User: An arginine on one helix of my target lies against a nanobody binder. The target is a UTRA domain-containing protein from Hyphomicrobiales: MPVEIDRPVAGDEVVLLERTTPQRYREWLIALTGGIEGVPAEIRNRIPAPEEELKTLLARMLPGDELWLARSRRFEPTALIGNRGIAVVRNGHAVWYRIGMHH

The starting nanobody, numbered sequentially rather than by an antibody scheme, is: QVQLVESGGGLVQAGGSLRLSCAASGRILDILIAAWFRQAPGKEREFVAAVFWSGTTSYADSVKGRFTISRDNAKNTVFLQMNSLKPEDTAVYYCAAWILVDEDKRVVAKLYWGQGTQVTVSS

The two are predicted to dock like this:
């Protein structure tokens, strides 16, 4: 069974950075890792659509919910503490979070 | 220094099974994408299977239904389960991975290749 990667969170557990879309989230993660230019075309052409990669997170959204880029509240990347990810935001508060990158 | 090391290759009769492993050694933060390629003598290297960061998998048509890629993130290891093997599957199998590493407090993703492991399927 796949491990569940979407976690419920209280709104103060993450810091919201900016509203986003599945496509912009993918672009953000790629930029944070230094790009994907070294990935062979055979693999790049098979990467699932951003919406498909986030489908379980998107399924948790209710009307009026938003997607936001986010980070953990504890965030000291030089000490390898924290993470970056994507949140479902409901009435201004994060309710679900998926980590995209650990530090 | 990060290295990918394949194991599990060998000689097997047609219809048999093998399980390849690809272990990442060294200090890594995460494996973002892992894939298997294969190359038979006199042929171009071809894609076999990939697993992406969400857990989604993709396969070449020639191996769908027979091969399964998986990963164990706790052990930084990627597997290729190969069932119903055919002589046409004979090749050197290479692991490739885009691995997130910490270089002087900067997080970067780099491509690594394994050395290859021989799979020989006899009729």
């Amino acid at each position: 069974m796949p491990v569940e990667i979407d976690r419920p969170v209280a709104g103060d557990e993450v810091v919201l950075l900016e509203r986003t879309t599945p496509q912009r989230y993918r672009e953000w993660l790629i930029a944070l890792t230094g790009g994907i230019e070294g990935v062979p075309a055979e693999i790049r052409n098979r990467i699932p659509a951003p919406e498909e990669e986030l489908k379980t997170l998107l399924a948790r959204m209710l009307p009026g919910d938003e997607l936001w880029l986010a980070r953990s509240r504890r965030f000291e990347p030089t000490a390898l503490i924290g993470n970056r990810g994507i949140a479902v935001v409901r009435n201004g508060h994060a309710v679900w979070y998926r980590i995209g990158m650990h530090h | 220094q990060v290295q990918l090391v394949e194991s599990g290759g060998g000689l097997v009769q047609a219809g048999g099974s093998l399980r390849l492993s690809c272990a990442a050694s060294g200090r890594i933060l995460d494996i973002l994408i892992a894939a298997w390629f294969r190359q038979a003598p006199g042929k171009e290297r071809e894609f076999v299977a990939a697993v992406f960061w969400s857990g989604t998998t993709s396969y070449a048509d020639s191996v769908k239904g027979r091969f399964t890629i998986s990963r164990d993130n706790a052990k930084n290891t990627v597997f290729l389960q190969m069932n119903s093997l055919k002589p046409e599957d004979t090749a050197v199998y290479y692991c490739a991975a885009w691995i997130l590493v910490d270089e002087d407090k900067r997080v970067v993703a780099k491509l690594y290749w394994g050395q290859g492991t021989q799979v020989t399927v006899s009729s």

Reply: That arginine is the target's R46. Every structure and binding outcome here is a computer prediction, with nothing measured. Each round makes one change to the binder's best design so far.

User: Binder S58, in CDR2, touches and hydrogen-bonds to target R46. Is S58G better, worse or a tie?

Reply: Worse, by prediction. Glycine keeps no steady contact, and CDR3 also loses contacts with target T33. Removing the hydroxyl that engages R46 is the likely cost.

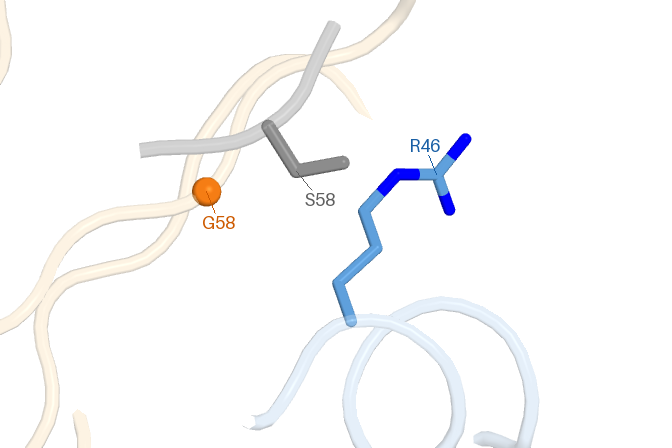
S58G beside target R46, with the old side chain gray, the new one orange and target residues blue. Each close-up shows one of several predicted models, with close polar atoms joined by dashes; the discussion ignores those that don't recur across predictions.

User: S54, also in CDR2, hydrogen-bonds to target E53. Is S54L harmful or helpful?

Reply: Harmful, as modelled. Leucine reaches target Y25, E53 and L54, and its backbone bonds to target R98. But the E53 hydrogen bond goes, and binder S58 lets go of R46, which may outweigh the added packing.

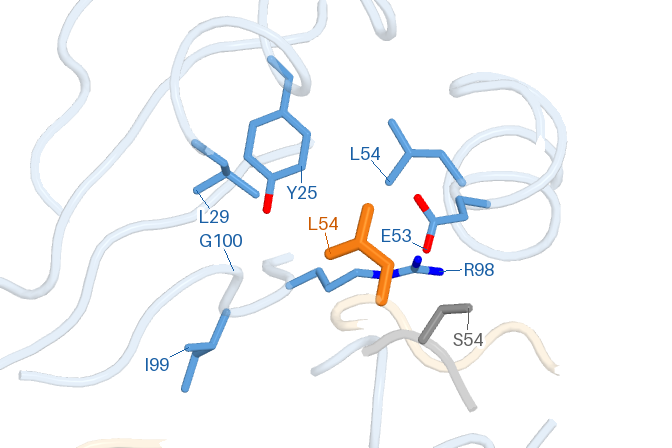
S54L with target Y25, E53, L54 and R98.

User: F52 in CDR2 rests against target I43, R46, I47 and P48. Would F52K lose grip?

Reply: Yes, its predicted grip loosens greatly. The model cannot place the variant reliably, so its contacts are unknown. A positive charge probably suits neither this greasy patch nor the neighboring arginine.

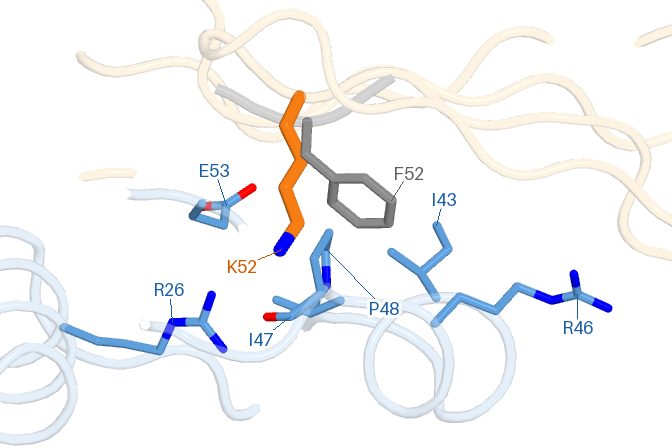
F52K laid onto the earlier pose, near target I43, R46, I47 and P48.

User: A109 in CDR3 bonds backbone to backbone with target T33. Does A109S undermine what the design does well?

Reply: No, it is predicted to keep pace. The backbone bond survives, and serine adds bonds to the backbone of target T33 and G35. These may only replace bonds to water. The change is not kept.

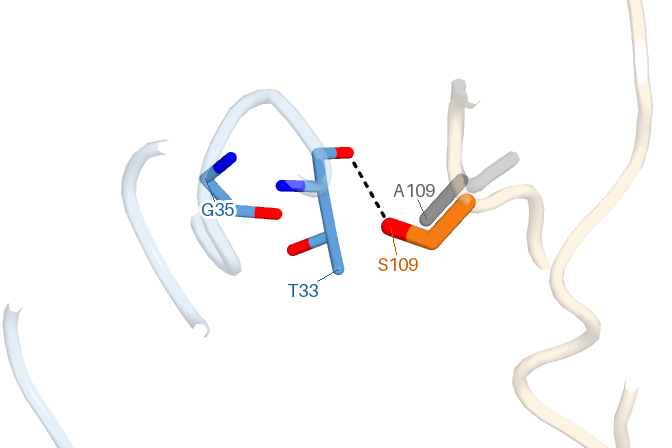
A109S with target T33 and G35.

User: L100 in CDR3 leans on target T33. How would you tag L100V?

Reply: A predicted tie. The shorter valine only grazes T33, suggesting that this contact contributes little. The starting design remains the best so far.

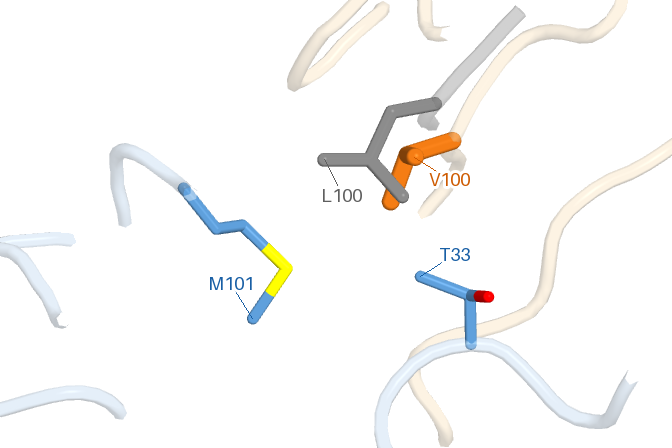
L100V with target T33 and M101.

User: V107 in CDR3 just brushes target L32, M101 and H103. Does V107H hurt or help?

Reply: It is predicted to help, giving a new best design so far. Histidine lies against target H103 and hydrogen-bonds to it, though binder F52 loses target I43. A longer, polar side chain seems to turn a glancing contact into a specific one.

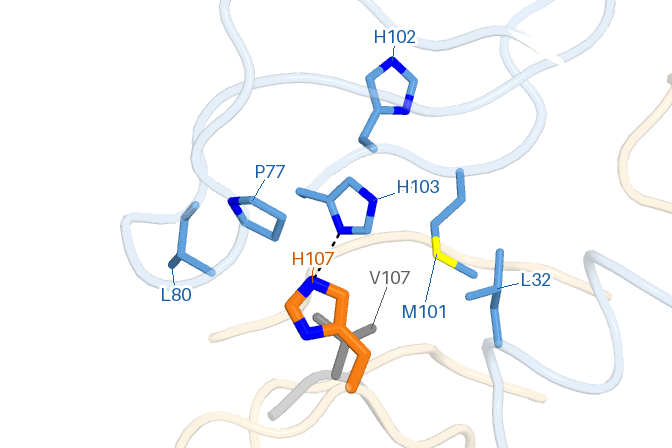
V107H with target L32, P77, M101 and H103.

User: D30 in CDR1 makes only faint contact with target H102. Would D30N weaken the hold?

Reply: Yes, the computed hold weakens. Asparagine has no lasting target contact. Since the shapes are so similar, aspartate's negative charge may be what matters near the histidine.

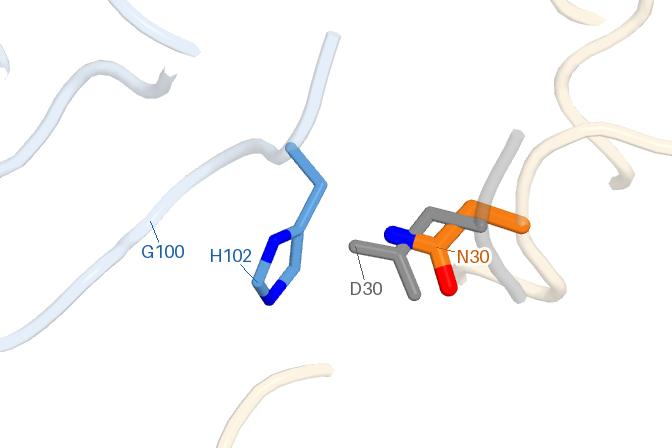
D30N with target G100 and H102.

User: L111 in CDR3 sits against target P40. Does L111S undercut the best design so far?

Reply: Yes, the prediction is worse. Serine leaves P40 and merely skims target G38. It is probably too small and polar to cover the proline ring.

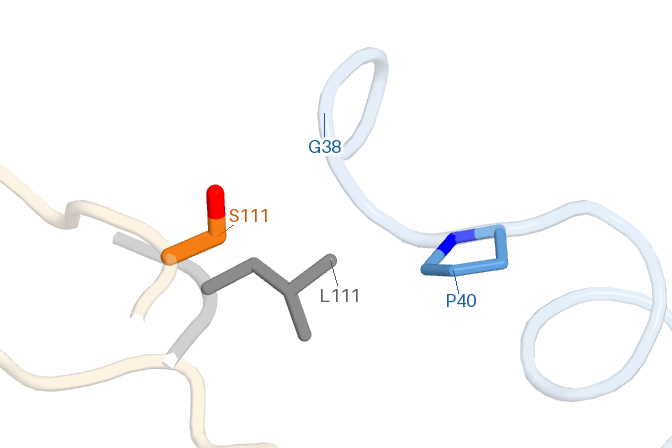
L111S with target G38 and P40.

User: Binder F52 now contacts target R46, I47 and P48. Better, worse or a tie for F52I?

Reply: Predicted worse. Isoleucine keeps I47 and P48 but misses R46, and the hydrogen bonds from binder S54 and S58 disappear. Hydrophobicity alone seems insufficient; the flat ring may also position the arginine.

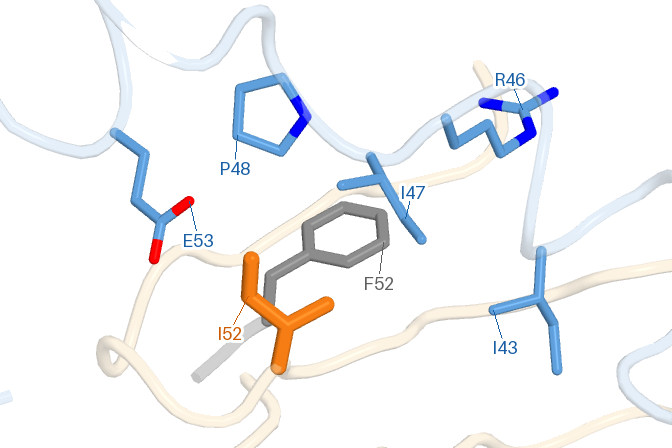
F52I with target R46, I47, P48 and E53.

User: Binder D30 still only grazes target H102. Is D30R helpful or harmful?

Reply: Harmful, in the model. Arginine gets no firmer contact with H102, while binder H107 loses its bond to target H103 and binder L29 leaves target L80. This again suggests a preference for negative charge.

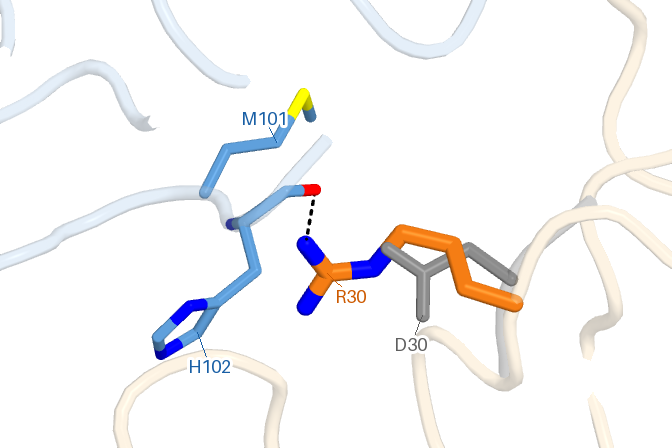
D30R near target M101 and H102, with the old binder laid onto the new pose.

User: T56 in CDR2 touches target P48. Would T56N lose grip?

Reply: No, its predicted grip tightens, so it joins V107H in the best design so far. Asparagine still touches P48, and binder S54 loses its bond to target E53. The contacts do not explain the gain.

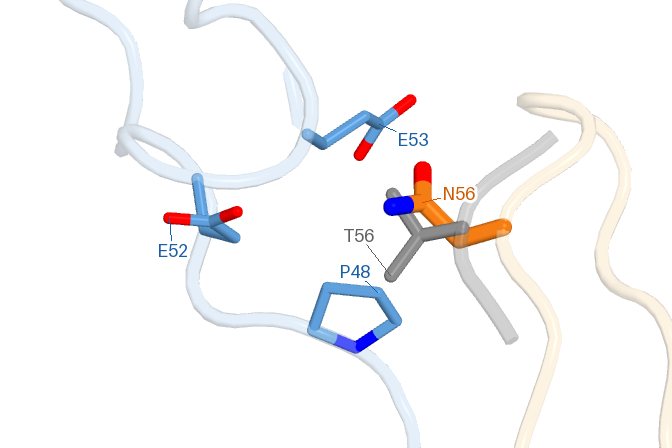
T56N with target P48, E52 and E53.

User: Binder S58 still hydrogen-bonds to target R46. Does S58Y undermine the design?

Reply: Yes, severely, according to the prediction. Tyrosine moves onto target P48, which binder N56 loses, and both position 58 and the backbone of binder Y59 lose their bonds to R46. Together with glycine, this suggests the spot needs a hydroxyl on a short side chain.

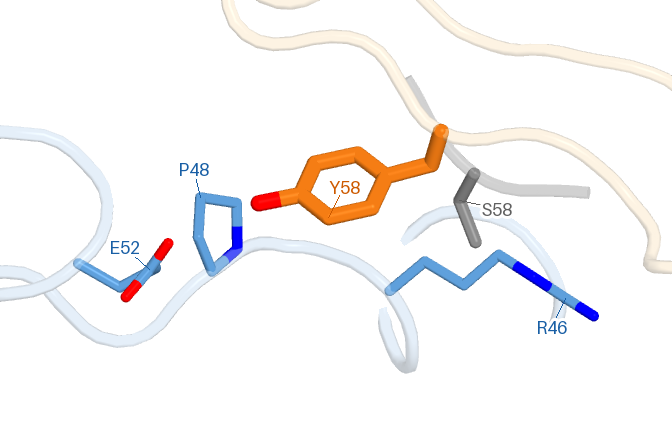
S58Y with target R46, P48 and E52.

User: G55 in CDR2 has no consistent contact with the target. Which tag does G55W get?

Reply: Better, as computed, and it is carried forward. Tryptophan reaches target V3 and I5, near the N-terminus, and binder D30 now hydrogen-bonds to target H102, though CDR3 sheds some packing. Covering fresh hydrophobic surface probably helps.

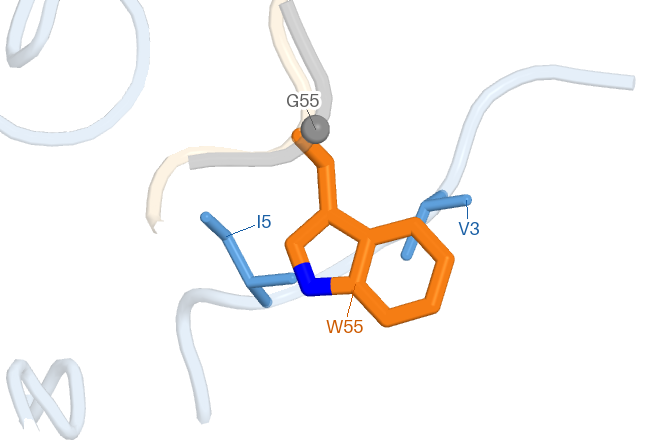
G55W with target V3 and I5.

User: Binder L32 in CDR1 lightly touches target T33, G100 and M101. Is L32S harmful or helpful?

Reply: Very harmful, by prediction. Serine holds no stable contact, binder W53 loses target E53, and binder W98 loses T33, although binder S54 gains hydrogen bonds. Leucine may matter mainly by bracing the binding loops.

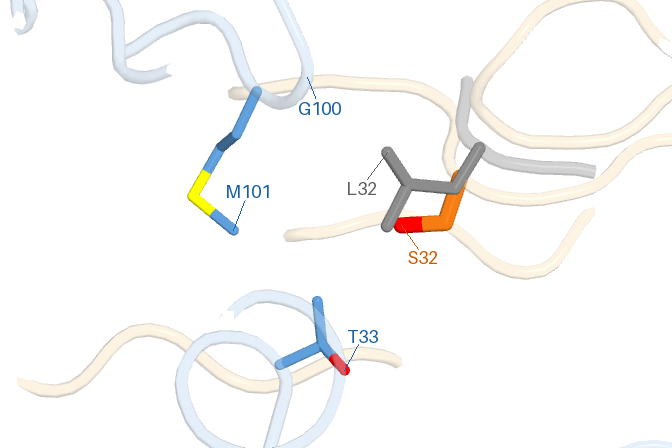
L32S with target T33, G100 and M101.

User: Binder L111 still rests on target P40. Would L111V loosen the grip?

Reply: No, the expected grip stays about the same. Valine keeps P40 and adds target V39, while binder H107 loses a bond to the backbone of target P77. A smaller branched hydrophobe appears adequate, but leucine stays.

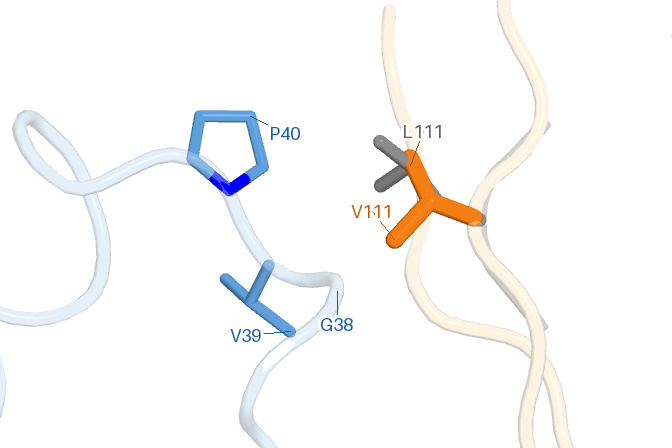
L111V with target G38, V39 and P40.

User: Does L111P, at that same contact with target P40, undermine the design?

Reply: Yes, the predicted loss is large. Proline makes no sustained target contact, and binder D30 comes away from target H102. Its rigid ring and missing backbone NH may distort CDR3.

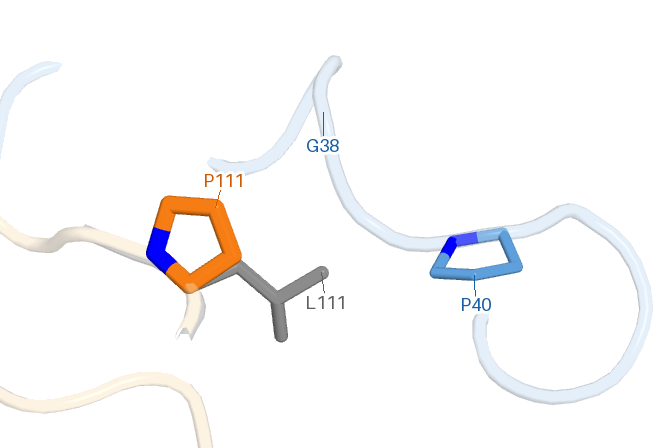
L111P with target G38 and P40.

User: Binder D30 now bonds to both the side chain and backbone of target H102. Is D30Y better, worse or a tie?

Reply: Far worse, as modelled. Tyrosine touches H102 but makes neither bond, and binder H107 loses target P77. A bulky neutral ring apparently cannot replace the compact carboxylate.

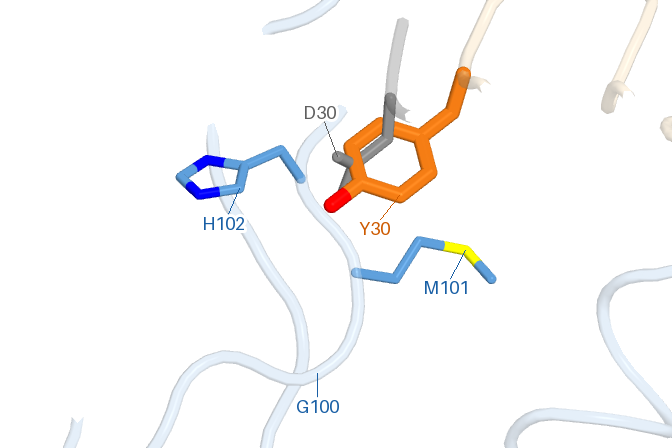
D30Y with target G100, M101 and H102.

User: R27 in CDR1 brushes target L80. Does R27V help or harm?

Reply: It is predicted to harm. Valine keeps no steady contact, binder D30 fits less closely against target H102, and binder H107 loses target P77. The effect may be indirect, through the shape of CDR1.

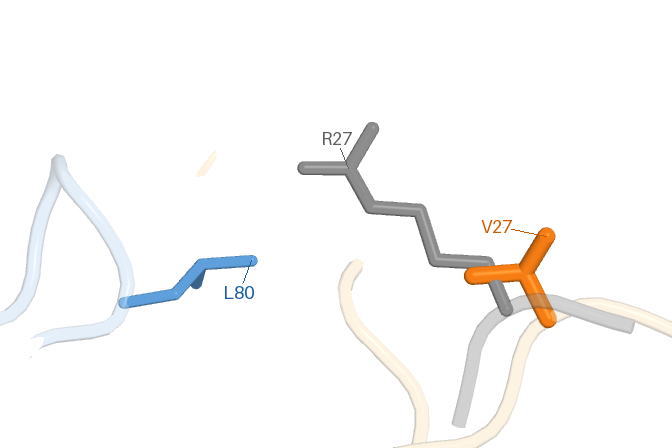
R27V with target L80.

User: Which design is best overall?

Reply: The one combining V107H, T56N and G55W. It is predicted to bind far better than the start, with a confidently modelled interface. Its sequence is: QVQLVESGGGLVQAGGSLRLSCAASGRILDILIAAWFRQAPGKEREFVAAVFWSWNTSYADSVKGRFTISRDNAKNTVFLQMNSLKPEDTAVYYCAAWILVDEDKRHVAKLYWGQGTQVTVSS

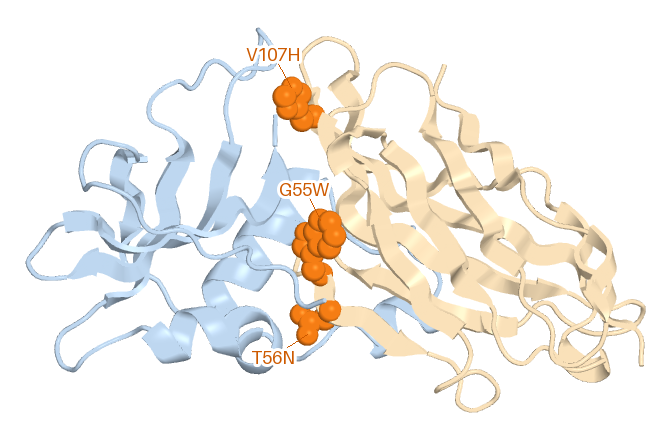
The final complex, with the target pale blue, the binder pale orange and the changed side chains as orange spheres.

User: What does this target want from a binder?

Reply: The predictions favor an interface built around target R46 and the hydrophobic I43, I47 and P48 beside it. The binder meets them with aromatic F52, the small hydroxyl of S58 and the backbone of Y59. Framework F37 and F47, along with W53 and W98, add packing, though none of those four is tested.

Around that core, they favor tryptophan at binder position 55 for target V3 and I5, aspartate at 30 for target H102, histidine at 107 for target H103, and leucine or valine at 111 for target P40. Asparagine beats threonine at 56, for unclear reasons. Binder R27, L32 and S54 fare better than the one replacement tried at each, while 100 and 109 tolerate modest changes.

The predictions argue against losing the ring at 52, especially for lysine, removing or enlarging the side chain at 58, giving up the acid at 30, and putting serine at 32 or serine or proline at 111. They also suggest that extra contacts are a poor trade when they cost the hydrogen bonds to target R46.